# Designing a minibinder against a PaaI family thioesterase

The target was a PaaI family thioesterase from Acidobacteriota.

Target sequence: MSDQATAGGSTLFQRMMQRRPPVGDLIGFEVTEAGDGHTVVALQAGAQHFNPMGTLHGGILCDIADAAMGIAFASTLGPGESFTTVELKINFLRPVRQAQLRAEGRVVQRGRTIGYVECGITDDNGKLIAKSNSTCLVLRGEQAAGR

Starting binder: MALAEAKVQLSKNIILTAEIYRTEDGRFQLLSKRQIFDDDGRERPVYLGNRIAKTFDEAIAQMREVFAAQLAKYGVDASQVVFKDNRALQ

The predicted pose of the binder on its target:
């Protein structure tokens, strides 16, 4: 069971960037920058994302934060490496309705096995909408097979 | 297999590339990156977007926007960009 990159460095990150994930098309977010432990995810928030009370569903914020942090972490992996997120926390700081959202994920620490990633979500006025962090585990060998 | 591609050297170790592909559902994917080569000669990409456009002209406009921003950032003249439209060759 192998998804191992060819010589010259096909990584999980490269495959992720070449294959758009179905959830991105479903939610409508785009990755506008990714690499070097840093990812920006953009979402035009609108009525299709609202909860019954007419504000942006918190799960949408979770999804774009998780994508920004996960892709940022993936960008630090080499061939034969994969990862899994073992913990994610998000704080919802401001309600949102219609807005252009920017989720910026940044790897804070990348050890051999454990990584720590942060994400801030801002609107187009620069106001902080949500703040998140996650812990990622690097997988290698048999644990990375098929990933 | 790219319908169009563009390439420019931004600095000693950094090459900007962009490619436009047709998707299976008839749209157009723009994939842009800085290819950064480390001390080992390994490529380390920084993607500047994976965007979908409805038309080829829209994808070209998006490509030009990415290049304009990167050229300005690195102080590189637009005349250094190599652009190729492969539709007439394929």
């Amino acid at each position: 069971m192998s998804d191992q990159a060819t010589a010259g460095g096909s990584t999980l990150f490269q495959r992720m960037m070449q294959r758009r994930p179905p959830v991105g098309d479903l939610i409508g977010f785009e990755v506008t920058e990714a690499g070097d432990g840093h990812t920006v995810v953009a979402l035009q928030a609108g009525a299709q994302h609202f909860n019954p009370m007419g504000t942006l569903h918190g799960g949408i914020l979770c999804d774009i934060a998780d994508a920004a942090m996960g892709i940022a972490f993936a960008s630090t992996l080499g061939p034969g490496e994969s990862f899994t997120t073992v913990e994610l926390k998000i704080n919802f700081l401001r309600p949102v309705r219609q807005a252009q959202l920017r989720a910026e994920g940044r790897v804070v620490q990348r050890g051999r096995t454990i990584g720590y990633v942060e994400c801030g979500i801002t609107d187009d006025n620069g106001k902080l909408i949500a703040k998140s962090n996650s812990t990622c585990l690097v997988l290698r060998g048999e644990q990375a097979a098929g990933r | 297999m790219a319908l169009a591609e563009a390439k420019v050297q931004l600095s000693k170790n950094i090459i900007l590339t962009a490619e436009i592909y047709r998707t299976e559902d008839g749209r157009f994917q723009l994939l842009s990156k800085r290819q950064i080569f480390d001390d080992d000669g390994r490529e380390r990409p920084v993607y500047l977007g994976n965007r979908i456009a409805k038309t080829f002209d829209e994808a070209i406009a998006q490509m030009r926007e990415v290049f304009a921003a990167q050229l300005a950032k690195y102080g590189v003249d637009a005349s250094q960009v190599v652009f190729k439209d492969n539709r007439a060759l394929q």

All structures and binding effects described here came from computation rather than measurement.

## The fourth strand and its surroundings

The first mutant carried Arg44Glu. Arg44, on the binder's fourth strand, packed against target Asp36 and formed a salt bridge with it. The variant was predicted to be a compromised binder, and no reliable pose emerged. Reversing the charge probably turned an attraction into a repulsion. The starting design remained the reference, the best design so far.

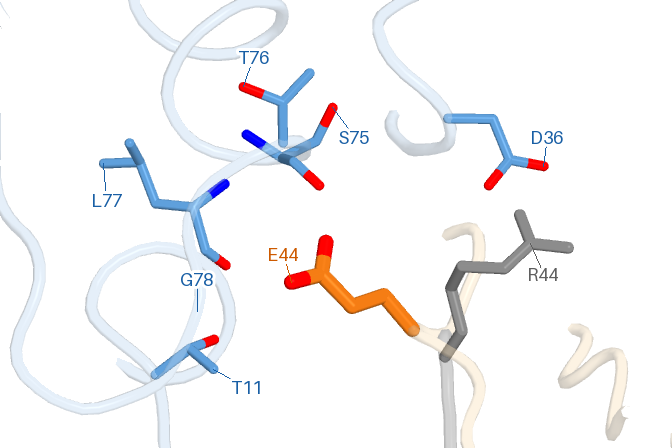
Arg44Glu laid onto the earlier design's pose near target Asp36, with the old side chain gray, the new one orange and target residues blue. Only one of the repeated predictions is pictured each time, with dashes for its possible hydrogen bonds; some don't hold up in repeat predictions, and the text doesn't count them.

Glu43Ser replaced the neighboring residue, which only grazed target Gln14. The modelled complex was more stable, and this mutant became the reference. Ser43 made no lasting contact, but binder Gln29 gained a hydrogen bond to the backbone of target Gln18. The benefit appeared indirect, perhaps from removing a negative charge near an acidic part of the target.

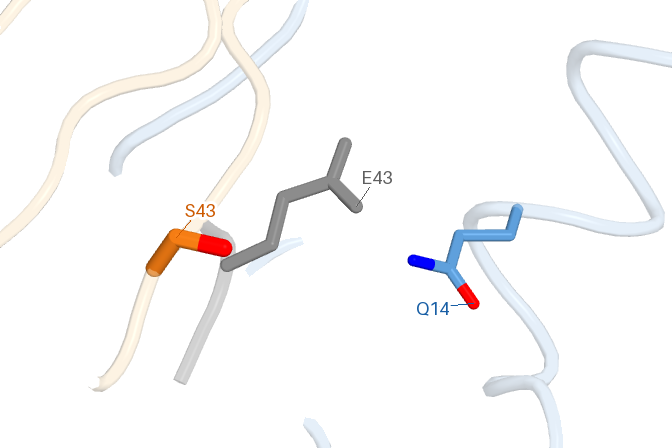
Glu43Ser, shown with target Gln14.

Tyr21Leu altered a second-strand residue with no steady hold on the target. The prediction showed essentially no change, and the reference was kept. Leu21 likewise stayed out of contact, and a backbone hydrogen bond that appeared between binder Gly49 and target Thr32 brought no evident advantage.

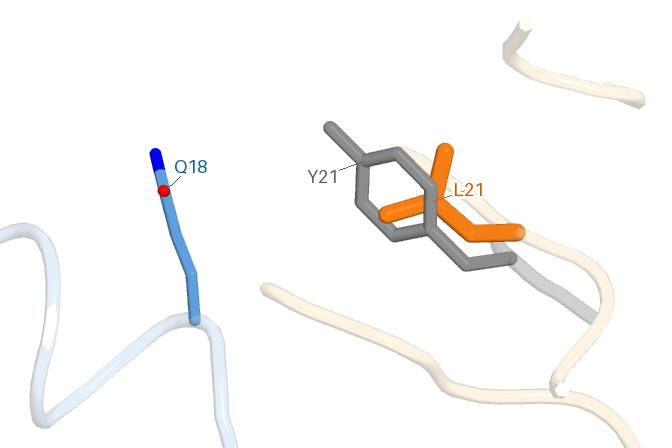
Tyr21Leu, shown with target Gln18.

Gly49Gln added a side chain where the fourth strand brushed target Val31 and Thr32. This variant behaved in the model as a severely compromised binder. Gln49 hydrogen-bonded to target Glu30, packed on Thr32 and bonded to its backbone, while binder Arg34, Val46 and Leu48 engaged target Glu33. However, binder Leu31 and Pro45 lost their packing on Gln18 and Phe13 of the target helix, and binder Asn50 lost its backbone bond to target Val31. Accommodating the side chain probably drew the binder away from the helix.

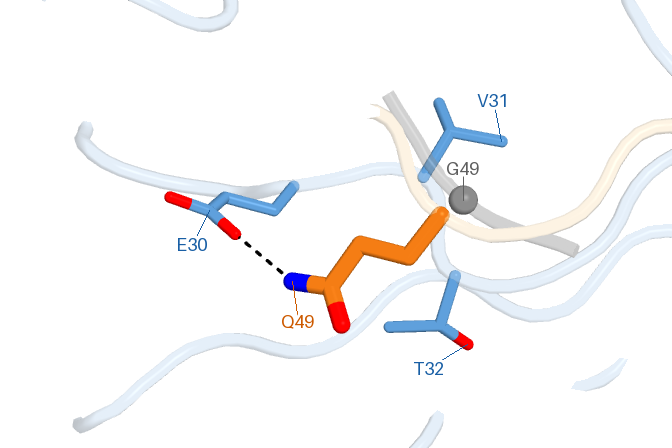
Gly49Gln, shown with target Glu30, Val31 and Thr32.

Val46Leu enlarged a fourth-strand residue that rested on target Gly35. The complex was predicted to be about equally stable, so valine stayed. Leu46 rested on the same glycine, its extra carbon apparently finding no new partner.

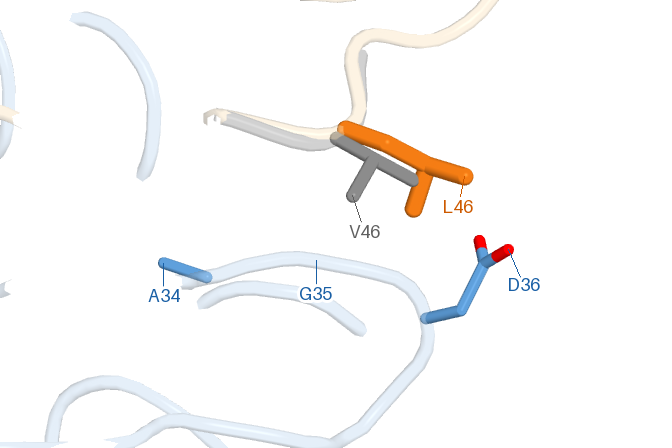
Val46Leu, shown with target Ala34, Gly35 and Asp36.

Leu48Ala shortened a residue on the same strand that made only slight contact with target Thr32. The computed result was a large regression from the reference, with no dependable pose. So light a contact did not explain the loss, although leucine may have supported the strand itself, a role for which alanine is less suited.

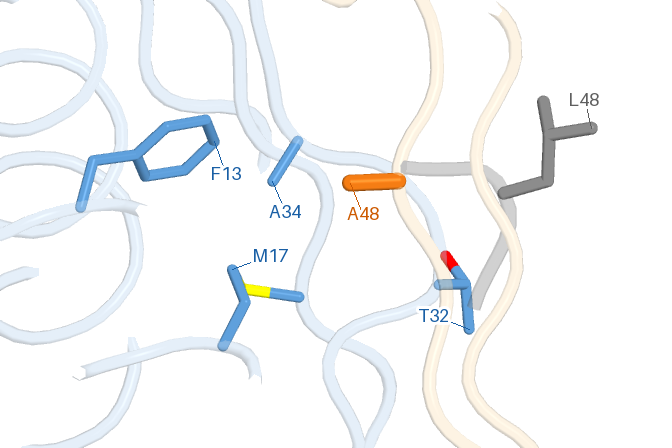
Leu48Ala laid onto the earlier design's pose, with target Phe13, Met17, Thr32 and Ala34.

## The sheet facing the target helix

Leu31Phe changed a third-strand residue that packed against Met17 and Gln18 of the target helix. The variant was predicted to be a much poorer binder. The pose shifted, and Phe31 lay against target Arg20 instead. Binder Pro45 lost target Phe13, Ile52 lost Arg20, and Asn50 lost its backbone bond to Val31. The contacts with target Glu33 seen in Gly49Gln reappeared, again without compensating. The rigid ring was probably too bulky for the space leucine had filled.

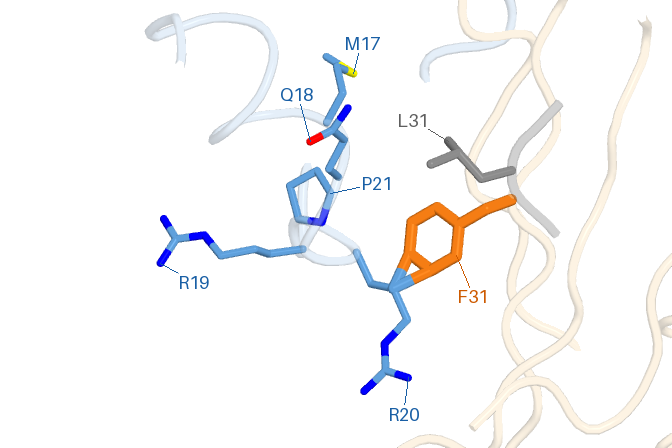
Leu31Phe, shown with target Met17, Gln18 and Arg20.

Tyr21Phe removed the hydroxyl from the second-strand tyrosine, which lacked a steady target partner. Modelled stability was about the same, and the replacement was not kept. Phe21 found no partner either, suggesting that the hydroxyl contributed little.

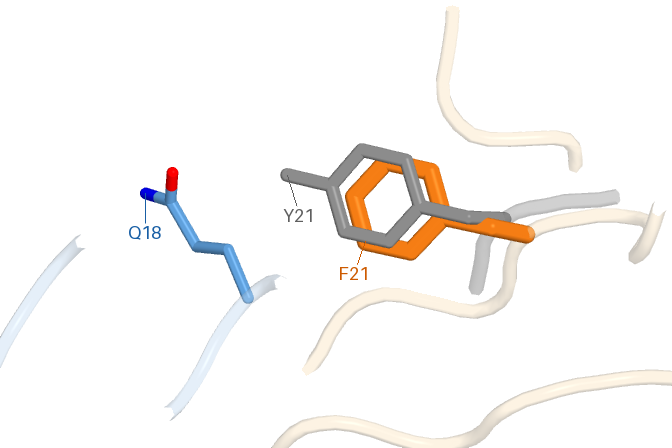
Tyr21Phe, shown with target Gln18.

Tyr21Ser removed the ring altogether at that noncontacting position. Again the prediction was level with the reference, and tyrosine stayed. Ser21 remained clear of the target; binder Arg34 gained a salt bridge to target Glu33, while binder Asn50 lost its backbone bond to target Val31. Position 21 thus seemed indifferent to side-chain size and polarity.

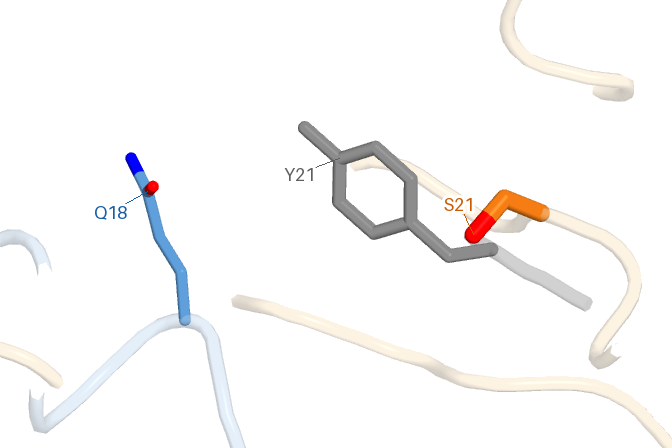
Tyr21Ser, shown with target Gln18.

## The loop beside target Met17 and Arg20

Asn50Thr altered the loop following the fourth strand. Asn50 hydrogen-bonded to the backbone of target Met17, packed on Arg20 and shared a backbone bond with Val31. The variant behaved as a weaker binder in the model. Thr50 only skimmed Met17 and Val31, and binder Gln29 and Leu31 both let go of target Gln18. Threonine, though polar, probably lacked the reach of the asparagine amide.

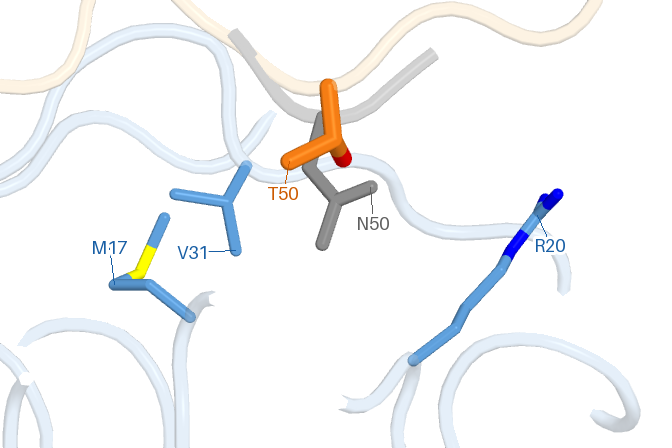
Asn50Thr, shown with target Met17, Arg20 and Val31.

Arg51Pro replaced the next loop residue, which had no persistent target contact. The complex was predicted to be more stable, and this mutant, retaining Ser43, became the reference. Pro51 lightly touched target Arg20 and Glu30, while binder Asn50 gained packing on target Met17 and gave up its backbone bond to Val31. Proline restricts backbone rotation and may have held the loop in a favorable shape; removing a positive charge near Arg20 could also have helped.

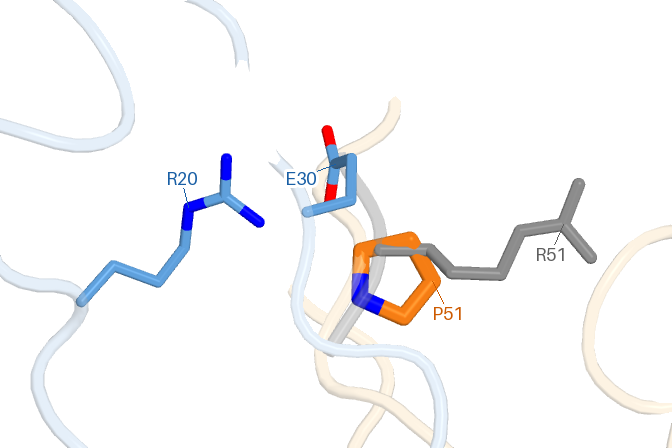
Arg51Pro, shown with target Arg20 and Glu30.

Asn50Tyr followed in this new background, where Asn50 packed on target Met17, bonded to that residue's backbone and used its own backbone to bond to Arg20. The prediction fell far below the reference. Tyr50 kept both interactions with Met17 but lost the bond to Arg20. The pose shifted, separating binder Leu31 from target Met17 and binder Ile52 from target Arg20. Preserving a hydrogen bond was apparently not enough when the side chain was too large.

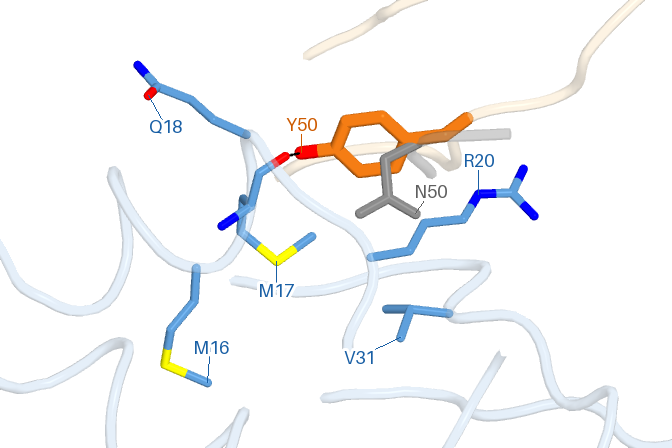
Asn50Tyr, shown with target Met17, Gln18, Arg20 and Val31.

## The target's strand and the edges of the interface

Lys33Tyr changed a third-strand residue that did not consistently touch the target. The variant was computed to be a binder equivalent to the reference and was set aside. Tyr33 also made no steady contact, so its ring presumably had nothing to pack against.

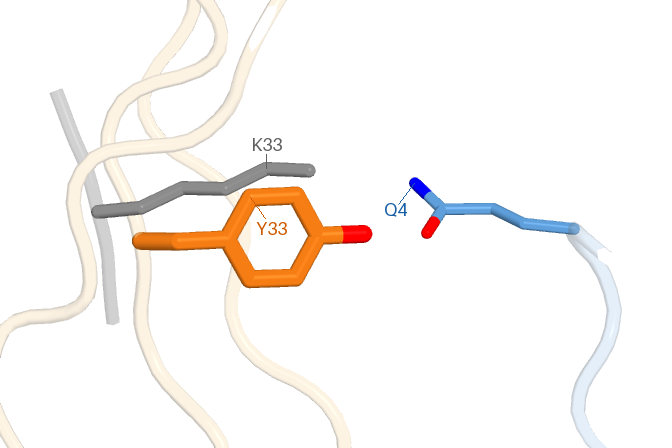
Lys33Tyr, shown with target Gln4.

Val46Tyr revisited the fourth-strand valine that rested on target Gly35. The modelled complex was more stable, and the replacement joined Ser43 and Pro51 in a new reference. Tyr46 lay across target Glu33, Ala34, Gly35 and Asp36 and hydrogen-bonded to Glu33 and His38. Glycine leaves the target backbone exposed, offering a surface suited to a flat ring. Tyrosine probably gained by both covering it and reaching polar partners, whereas leucine had offered neither the breadth nor a hydroxyl.

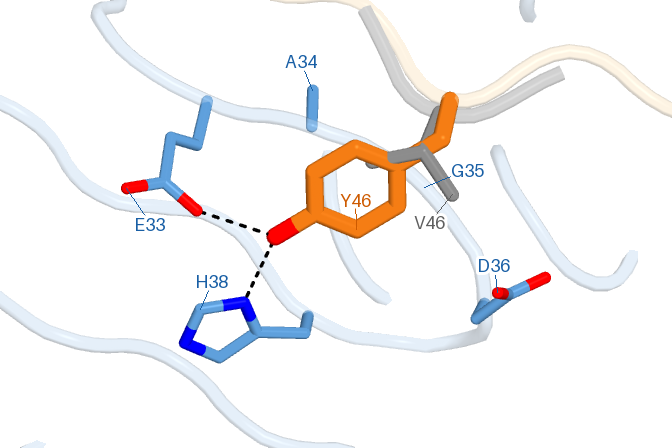
Val46Tyr, shown with target Glu33, Ala34, Gly35, Asp36 and His38.

Lys33Tyr was then tested alongside Tyr46, with Lys33 still lacking a steady target contact. The prediction showed no appreciable change, and lysine stayed. Tyr33 again found no partner, and the backbone bond between binder Gly49 and target Thr32 disappeared at no evident cost.

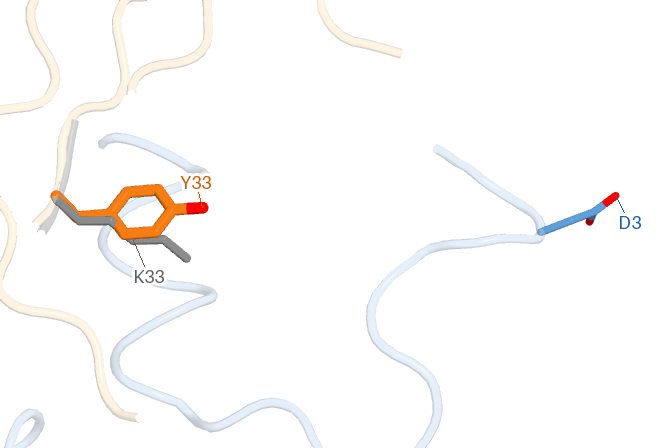
Lys33Tyr, shown with target Asp3.

## The loop and the second strand

Asn50Ile put a branched hydrocarbon in place of the loop asparagine, which packed on and hydrogen-bonded to both target Met17 and Arg20. The variant was predicted to be a compromised binder. Ile50 packed on target Val31 and bonded to its backbone, but the links to Met17 and Arg20 were gone. Hydrophobic contact with the strand seemed a poor substitute for them.

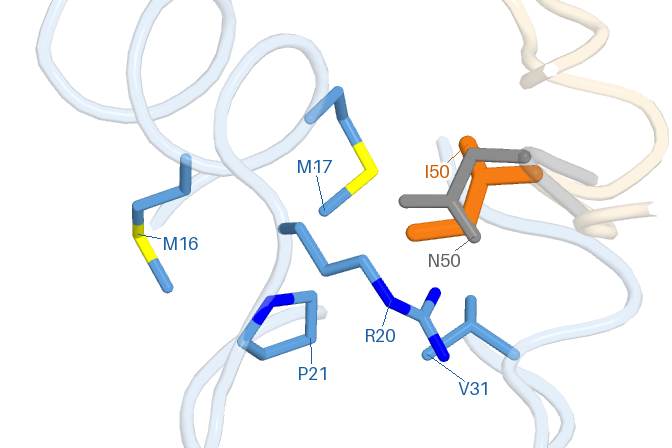
Asn50Ile, shown with target Met17, Arg20 and Val31.

Ile52Val trimmed a loop residue that packed against target Arg20. Computed stability was essentially unchanged, and isoleucine was retained. Val52 preserved the packing, suggesting that either branched side chain could meet the arginine.

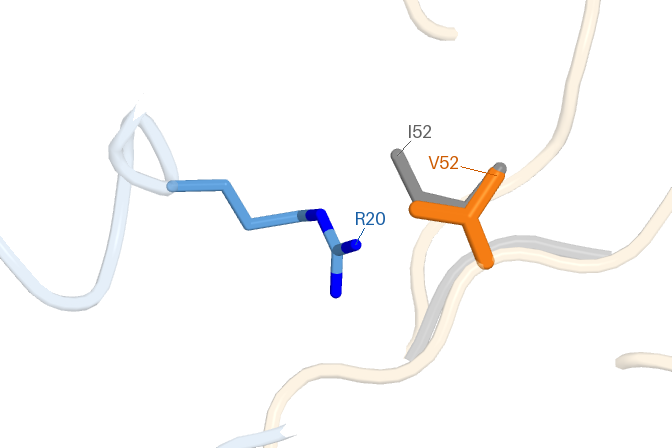
Ile52Val, shown with target Arg20.

Thr17Ile altered a second-strand binder residue that lay away from the target. The mutant matched the reference in the prediction and was not adopted. Ile17 made no steady contact, and the backbone bond from binder Gly49 to target Thr32 again dropped out without apparent penalty.

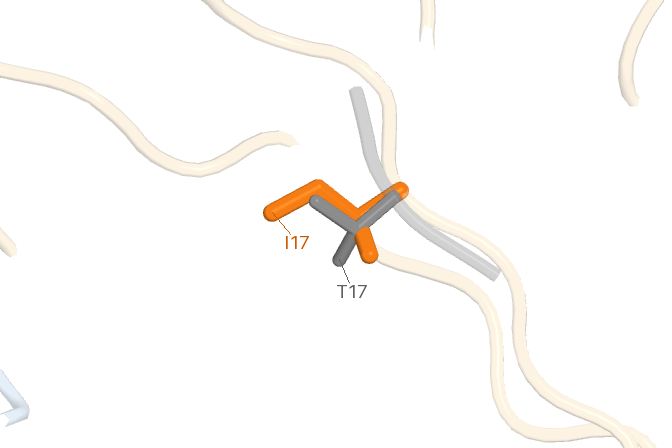
Thr17Ile, with no target residue near enough to be drawn.

Asn50Leu exchanged the asparagine that gripped target Met17 and Arg20 for a nonpolar residue of similar shape. The variant behaved as a severely compromised binder in the model. Leu50 packed on target Met17 and Val31 and formed a backbone bond with Val31, but the hydrogen bonds to Met17 and Arg20 vanished, as did the packing of binder Leu31 on target Gln18. Taken together, the replacements at position 50 suggested a need for both the compact size and the amide of asparagine.

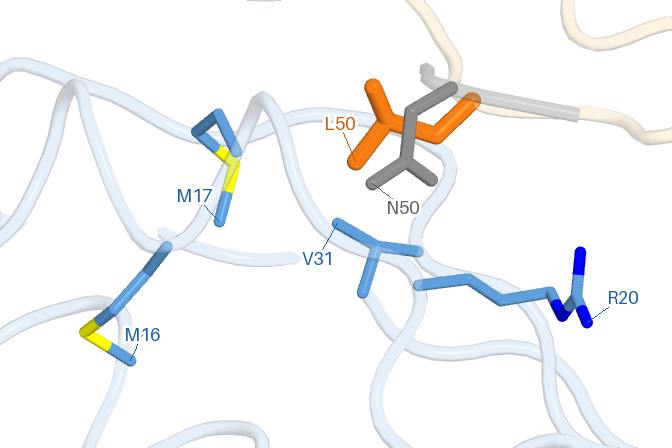
Asn50Leu, shown with target Met17, Arg20 and Val31.

## What the target favored

The best design combined Glu43Ser, Val46Tyr and Arg51Pro. It was predicted to bind far better than the starting design, with a confidently modelled interface.

Final binder: MALAEAKVQLSKNIILTAEIYRTEDGRFQLLSKRQIFDDDGRSRPYYLGNPIAKTFDEAIAQMREVFAAQLAKYGVDASQVVFKDNRALQ

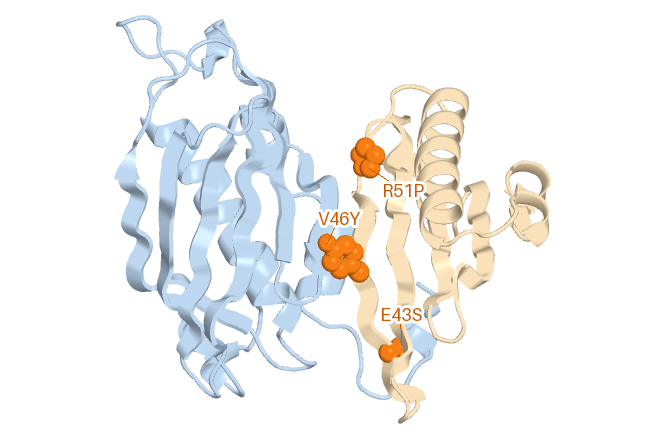
The whole final complex, with the target pale blue, the binder pale orange and side chains that differ from the start as orange spheres.

The predictions favored a binder that held the target's strand and helix together. Along the strand, binder Tyr47 and Gly49 made backbone bonds to target Ala34 and Thr32, although the latter came and went. Position 44 called for a positive side chain opposite target Asp36, and position 46 for a flat ring with a hydroxyl, covering target Gly35 and reaching Glu33 and His38. Against the helix, binder Leu31 supplied moderate hydrophobic bulk at target Met17 and Gln18. Binder Pro45 and Tyr47, neither of which was varied, covered target Phe13, with Tyr47 also meeting Met17.

In the binder's loop, the predictions favored asparagine at 50 to link target Met17 and Arg20, proline at 51, and isoleucine or valine at 52. Serine was preferred to glutamate at 43, while binder positions 17, 21 and 33 tolerated the replacements tried. The predictions argued against a negative charge at 44, a bulky ring at 31 or 50, a nonpolar residue or threonine at 50, shortening Leu48 to alanine, and giving Gly49 a long side chain. New contacts with the target's strand did not pay when they came at the expense of the hold on its helix.